Fitting a minibinder to a bacterial HMA domain

An exposed strand edge and a neighbouring helix pose two chemical problems at once. The strand offers backbone hydrogen bonds that demand precise alignment, while the helix offers nonpolar rings beside charged side chains that are costly to strip of water. This site on a bacterial HMA domain-containing protein presents both to a 75-residue minibinder.

The target sequence is: MSKIKRFFTAMVLIAAVTALSAGEQKTVTVRVDGLACPFCAYGLEKKLKKIEGVEKLEIKINDGLVTLYFREGAKIDKEEIAKKVREAGFTPRELQIEGESKKEIAAMKGQKISLNVKGMSCEGCVSRVKNTLTELDCVHDVQVSLSAEKAEFTCTDERVDQKTFVQAIEALGFKAELSKK

The starting binder is: QWEFRFEVEMSREELLENARRYLDPDEYAKFRRMLDEREREGPFTFDGRRFILYFEEYYENDDGNLVIVFIFREI

Predicted structure:
């Protein structure tokens, strides 16, 4: 009895797992901060679609989860995935390839900027501020809080005049000023 | 054939406000009709790309939020 059970279990499970993994579509799940609405995720879709081998995307807005389905035999470049997520204006936090351990993604290196922003009265206003800041090349990891009346982000280019950020938000019709640390 | 899906749980008001912000008025009106009529195939254009949109899941939960899985198929 023990030989038959061991043989059956080992042979079936190993063969099934290896066969499915070796020739099957692979999935990569990325936890992403900043997904706030279905249509603002469009920029993320455009960036991730360009990754070689990606055949399908699933985005769970409320969970901040993005699943990439890669074709059989595609090479998966974790750094490219994280880069594309950032280029789309979102913050990648964790990445997991099917069958591998979870990996945290390091925060962007740069100067942390905090702005006090007055006049945001709704979530639509928050989204406008977030989108405007995200369009700036040096800006990453944007967090906008309606209740705190703040926008925080990382700027990767120390040469950028910080008043640029204030001016961008004031062009939307809000009052902005650099926060004290 | 490119296809992507996304899942939301939000109030109808939040969903429509998001749609109004990102869609031009003509596309917003199409989206609103598709949402209200549940699962209508109809091409729309977004950012120069044409899609067929349909719903895989569509229900209201106990909190009064819509739970929807959108499928976008590019044409």
């Amino acid at each position: 009895m023990s030989k038959i059970k061991r043989f059956f279990t080992a042979m079936v499970l190993i063969a099934a797992v290896t066969a499915l993994s070796a020739g099957e579509q692979k999935t990569v799940t990325v936890r992403v901060d900043g997904l706030a609405c279905p249509f603002c995720a469009y920029g993320l879709e455009k960036k991730l679609k360009k990754i070689e081998g990606v055949e399908k995307l699933e985005i769970k807005i409320n969970d901040g989860l993005v699943t990439l389905y890669f074709r059989e035999g595609a090479k998966i470049d974790k750094e490219e995935i994280a880069k594309k997520v950032r280029e789309a204006g979102f913050t990648p936090r964790e990445l997991q390839i099917e069958g591998e351990s979870k990996k945290e993604i390091a925060a962007m290196k740069g100067q942390k900027i905090s702005l006090n922003v007055k006049g945001m009265s709704c979530e639509g206003c928050v989204s406008r501020v977030k989108n405007t800041l995200t369009e700036l090349d040096c800006v990453h990891d944007v967090q906008v809080s309606l209740s705190a009346e703040k926008a925080e982000f990382t700027c990767t280019d120390e040469r950028v005049d910080q008043k640029t950020f204030v001016q961008a938000i004031e062009a939307l019709g809000f009052k902005a000023e650099l926060s004290k640390k | 054939q490119w296809e992507f899906r996304f899942e939301v749980e939000m109030s109808r008001e939040e969903l429509l406000e998001n749609a109004r912000r990102y869609l031009d008025p003509d596309e917003y009106a199409k989206f609103r009709r598709m949402l209200d009529e549940r699962e209508r195939e109809g091409p729309f254009t977004f950012d120069g790309r044409r899609f067929i949109l349909y719903f895989e899941e569509y229900y209201e939960n106990d909190d009064g939020n819509l739970v929807i899985v959108f499928i976008f198929r590019e044409i």

The structures are predicted, and every verdict on binding is computed from their interfaces rather than measured.

At the start, the binder's first strand pairs with the backbone of target L57, I59 and I61. Its first helix covers target C37 to C40, and its second and third strands reach target Y42. Each mutant is made from, and compared with, the best design so far, called the working design.

E7R leaves the binder with weaker predicted binding. Binder E7, in the first strand, makes backbone hydrogen bonds to target I59 and I61 and lies against target K60. Arginine might be repelled by that lysine, but the mutant has no reliable pose in which to check this. The swap is dropped.

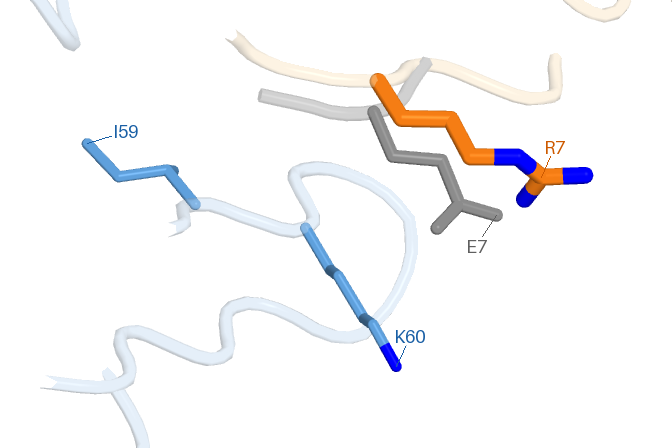
E7R beside target I59 and K60, with the old side chain gray, the new one orange and target residues blue. Only one of the repeated predictions is pictured each time, with dashes for its possible hydrogen bonds; the text follows the consensus of the predictions, so the two can differ.

Together, E3N, D47Q and F51L are predicted to make the binder inferior to the working design. Binder E3 only grazes the target strand, whereas loop residue D47 forms a salt bridge with target K46 and, like third-strand F51, rests on target Y42. Losing a charge and a ring could both matter, but the mutant's placement is uncertain and no swap is isolated. None is kept.

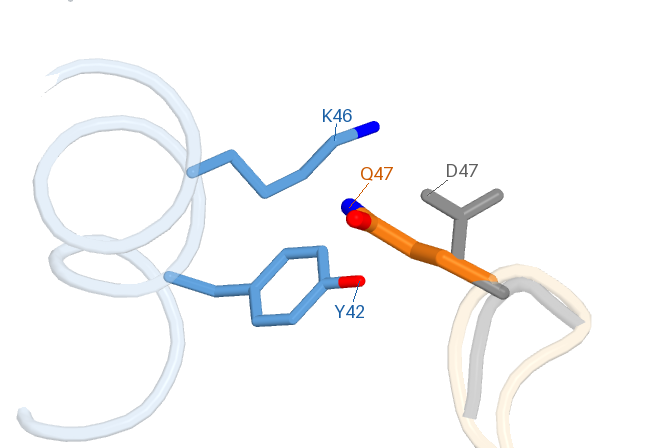
D47Q near target Y42 and K46, with the mutant laid onto the earlier pose.

With D47E introduced, the computed affinity falls. Glutamate preserves the charge that pairs with target K46 but adds a methylene group. The shorter aspartate may fit better beside target Y42 and K46, although the mutant yields no dependable structure to confirm it. Binder D47 stays.

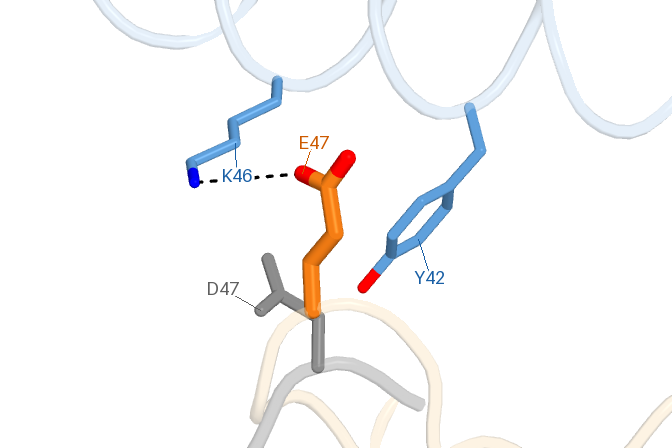
D47E beside target Y42 and K46.

All told, the E7S mutant is predicted to bind more weakly. Serine could in principle keep the backbone bonds to target I59 and I61, but it offers target K60 less surface and no charge. The model cannot place this binder with confidence, so the cause remains open and E7 is retained.

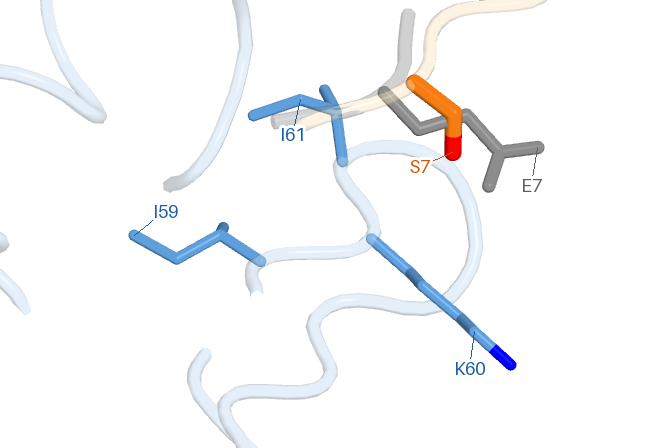
E7S beside target I59, K60 and I61.

For F4N with R5M, the model expects binding to hold about level. In the first strand, binder F4 lies on target E45 and L57, while R5 pairs with the backbone of target L57 and I59 and forms a salt bridge with target E58. The mutant docks differently, with N4 grazing target G89 and M5 against target S127 and K130. A tie in another pose does not show that the old contacts are dispensable, and the working design stands.

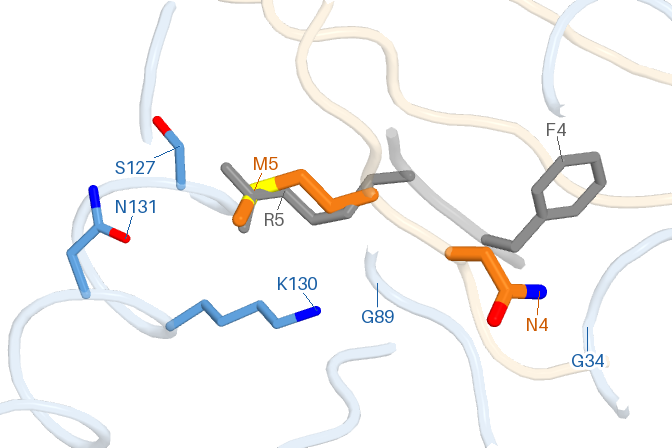
R5M and F4N with target G34, G89, S127, K130 and N131, the old binder laid onto the new pose.

N18Q and F46M leave the binder stronger in the prediction. In the first helix, binder N18 touches target C37 and P38, and Q18 keeps the C37 contact. In the second strand, M46 takes over from phenylalanine against target Y42, which binder F4 now also reaches. Flexible methionine may let the side chains settle better around that ring, though the credit cannot be divided. Both swaps enter the working design.

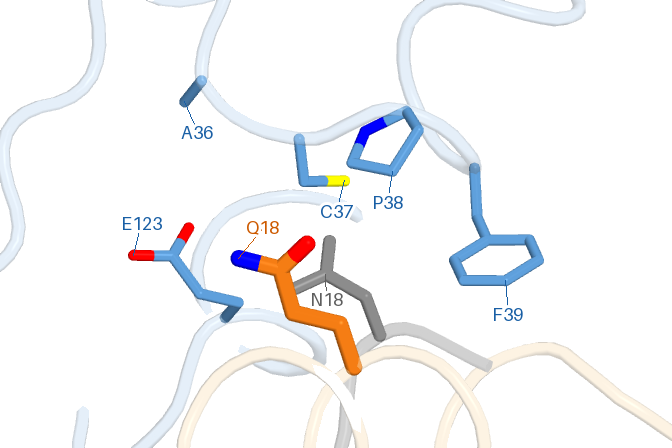
N18Q among target A36, C37, P38, F39 and E123.

In terms of predicted binding, E14Q with L15Y makes the binder far inferior to the working design. Both original residues sit in the first helix and only brush the target, E14 at E123 and L15 at P38 and F39. Such light contacts do not explain so large a loss, and the mutant has no trustworthy pose. A bulky tyrosine might disturb the seating of the helix. The pair is discarded.

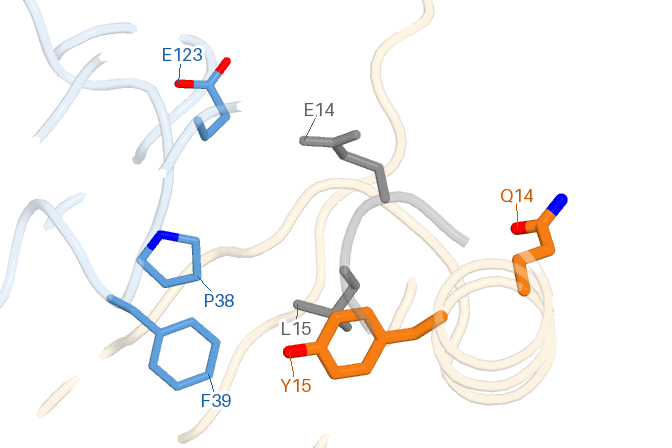
L15Y and E14Q near target P38, F39 and E123, with the mutant laid onto the earlier pose.

With M10R, A19I and F51Y introduced, the modelled affinity falls. Binder R10 turns a glancing first-strand contact into a hydrogen bond to the backbone of target A36. I19 rests on target F39 as alanine does, and Y51, like F51, only skims target Y42. Binder W2 and E3 gain contacts, but F31 leaves target F39 and R49 stops packing against target Y42. Lost cover on these rings may outweigh the gains, and the swaps are dropped.

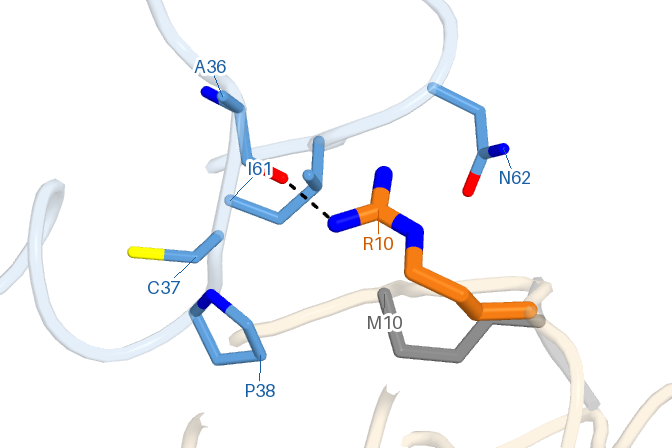
M10R among target A36, C37, P38, I61 and N62.

The mutant carrying E7L, A19G and D47A is expected to bind more weakly. Binder L7 keeps the strand pairing and replaces a like-charge approach to target E58 with packing. However, G19 scarcely reaches target F39, A47 loses the salt bridge to target K46, and binder F4 leaves target Y42. Glycine also tends to destabilize helices. Any of these costs could mask a benefit at position 7, and nothing is carried forward.

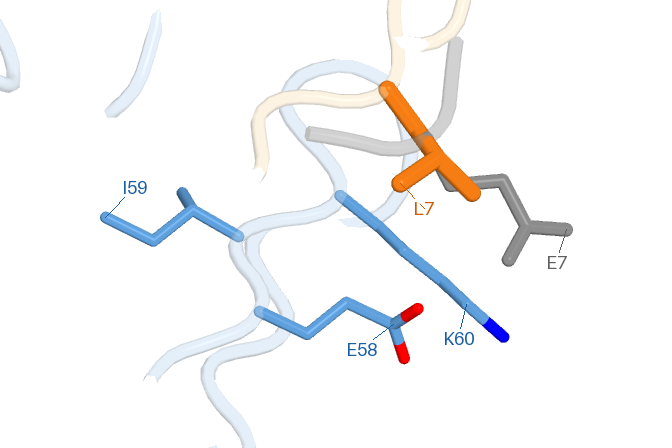
E7L beside target E58, I59 and K60.

For R5I, F6G and Y22H, the model expects binding to fall. Binder I5 keeps the backbone bond to target I59 but loses the one to L57 and the contact with E58. Binder F6 lies against target P38, A41 and I59, whereas G6 merely grazes I59. In the first helix, H22 retains target F39 and C40 but gives up tyrosine's contact with C37 and hydrogen bond to S127. The interface thins at every changed position, and the swaps are rejected.

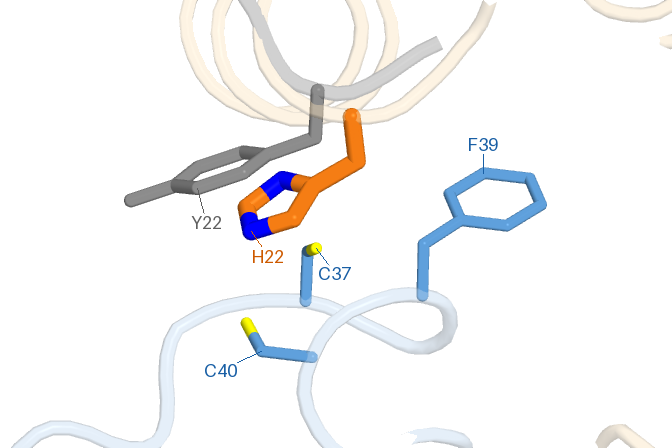
Y22H with target C37, F39 and C40, the old binder laid onto the new pose.

Q18R leaves a far weaker binder in the prediction. Binder Q18 sits against target C37, and with arginine there the model finds no convincing arrangement. Since both asparagine and glutamine are accommodated, this spot probably suits a neutral amide better than a long, charged side chain. Q18 remains.

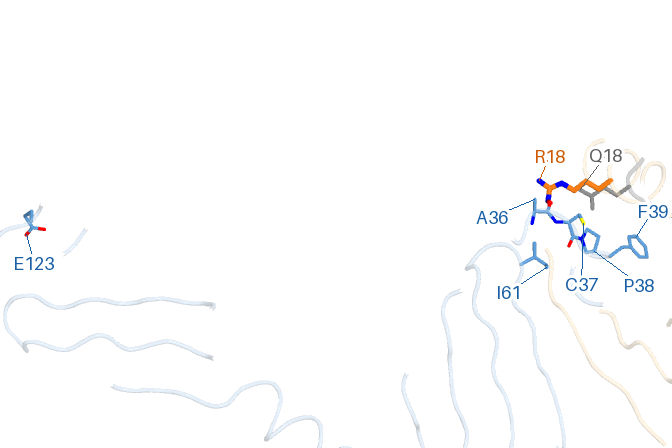
Q18R among target A36, C37, P38, F39, I61 and E123.

E7Q is predicted to make the binder superior to the working design. Glutamine keeps the backbone bonds to target I59 and I61 and the contact with K60, while removing a negative charge near target E58. Binder W2 gains packing on target E45, and E3 engages target E55 and K56. Against this, binder F4 loses its contact with target Y42, R49 its hydrogen bond to that residue, and D47 its salt bridge. Arginine and serine also remove the acid yet fare worse in the starting design, so the benefit plausibly comes from neutralizing it while preserving its shape. Q7 is adopted.

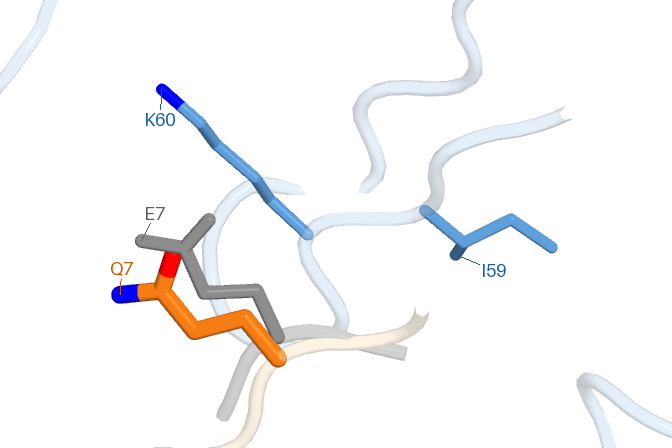
E7Q with target I59 and K60, the old binder laid onto the new pose.

With Q1S, F6I and F51W introduced, the predicted affinity rises. At the binder's tip, S1 gives up a faint contact with target E55. I6 touches target I61 as well as P38, and W51 turns a slight touch on target Y42 into packing against Y42 and E45. Salt bridges return from binder R5 to target E58 and from D47 to target K46, although E3 loses its hold on the target strand. Isoleucine's preference for strands and tryptophan's broad ring may both help. All three swaps are kept.

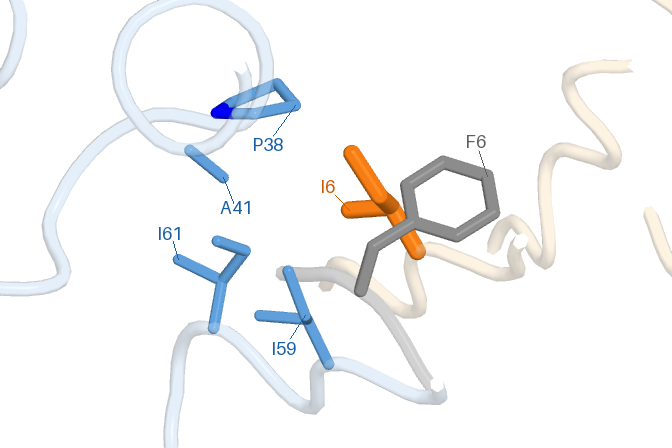
F6I among target P38, A41, I59 and I61.

All told, the mutant with F4M, Q7S and F70M binds more strongly in the model. Binder M4 keeps target E45 and trades L57 for I59, while S7 retains its backbone bonds but leaves target K60. In the fourth strand, M70 reaches target P38, whereas F70 has no lasting contact. Binder E3 regains its backbone bond to target L57, and Q18 loses a contact with target F39. Serine at position 7 fares poorly in the starting design, so the methionines may be compensating for it, or the changed background may suit it. All three are carried forward.

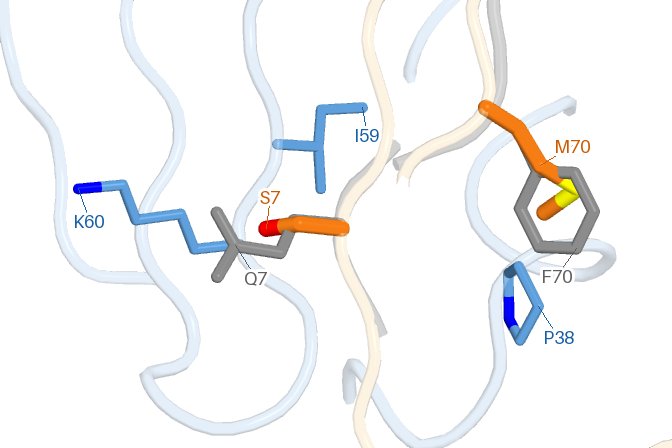
Q7S and F70M near target P38, I59 and K60.

For M4F, E9L and Y22W, the model expects binding to fall sharply. Binder F4 shifts back from target I59 to L57, L9 keeps the backbone hydrogen bond to target N62, and W22 covers target C37, F39 and C40 as tyrosine does. Binder S7 gains target K60, while V8 loses target I61. These modest changes do not account for the size of the drop. The swaps are set aside.

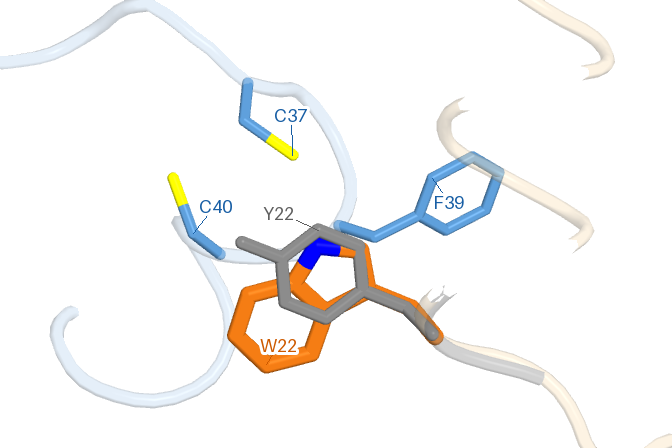
Y22W with target C37, F39 and C40, the old binder laid onto the new pose.

E3G and R49K leave the binder with weaker computed binding. Binder G3 keeps the backbone bond to target L57, though glycine may loosen the strand. In the third strand, the new lysine keeps arginine's salt bridge to target E45 and stays near the like charge of target K49, but it neither covers nor hydrogen-bonds to target Y42. Binder E74 also comes close to the like charge of target E45. Arginine's flat guanidinium group probably supplies more than charge, and neither swap is kept.

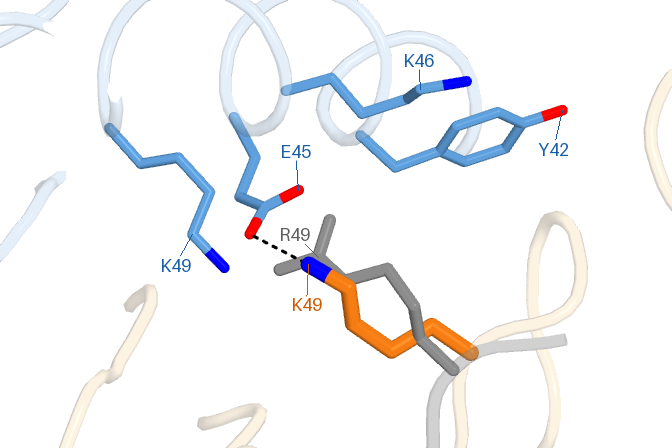
Binder swap R49K among target Y42, E45, K46 and K49.

The best design overall carries Q1S, F4M, F6I, E7S, N18Q, F46M, F51W and F70M. Its interface is modelled with confidence, and it is predicted to bind far better than the start.

Its sequence is: SWEMRISVEMSREELLEQARRYLDPDEYAKFRRMLDEREREGPFTMDGRRWILYFEEYYENDDGNLVIVMIFREI

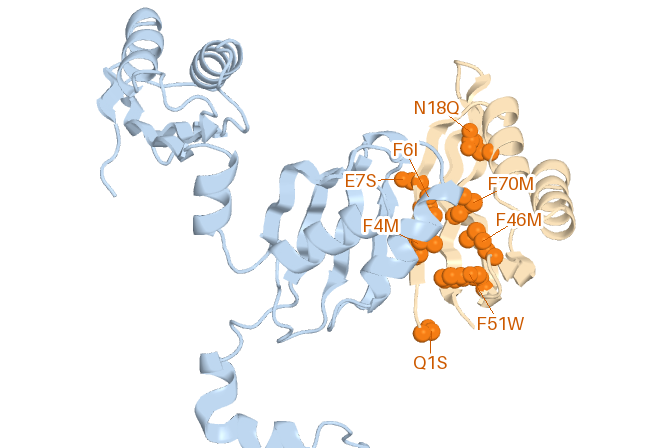
The whole final complex, with the target pale blue, the binder pale orange and side chains that differ from the start as orange spheres.

The predictions favor a binder that pairs with the target's strand edge, using the backbone of positions 3, 5, 7 and 9 against target L57, I59, I61 and N62. Between these, binder W2, M4, I6 and V8 supply nonpolar surface, and M70 adds cover over target P38. Position 7 does best with a neutral polar residue, with glutamine supported by a single swap and serine only in combination.

Around target C37 and F39, the favored binder has a neutral amide at 18, alanine at 19 and tyrosine at 22, backed by L23 and F31. Around target Y42, E45 and K46, it has methionine at 46, a short acid at 47, arginine at 49 and tryptophan at 51. Single swaps argue against arginine at 7 or 18 and glutamate at 47. Combined swaps suggest, less firmly, avoiding glycine in the contacting strand and helix, and extra bulk at binder positions 15, 19 and 22.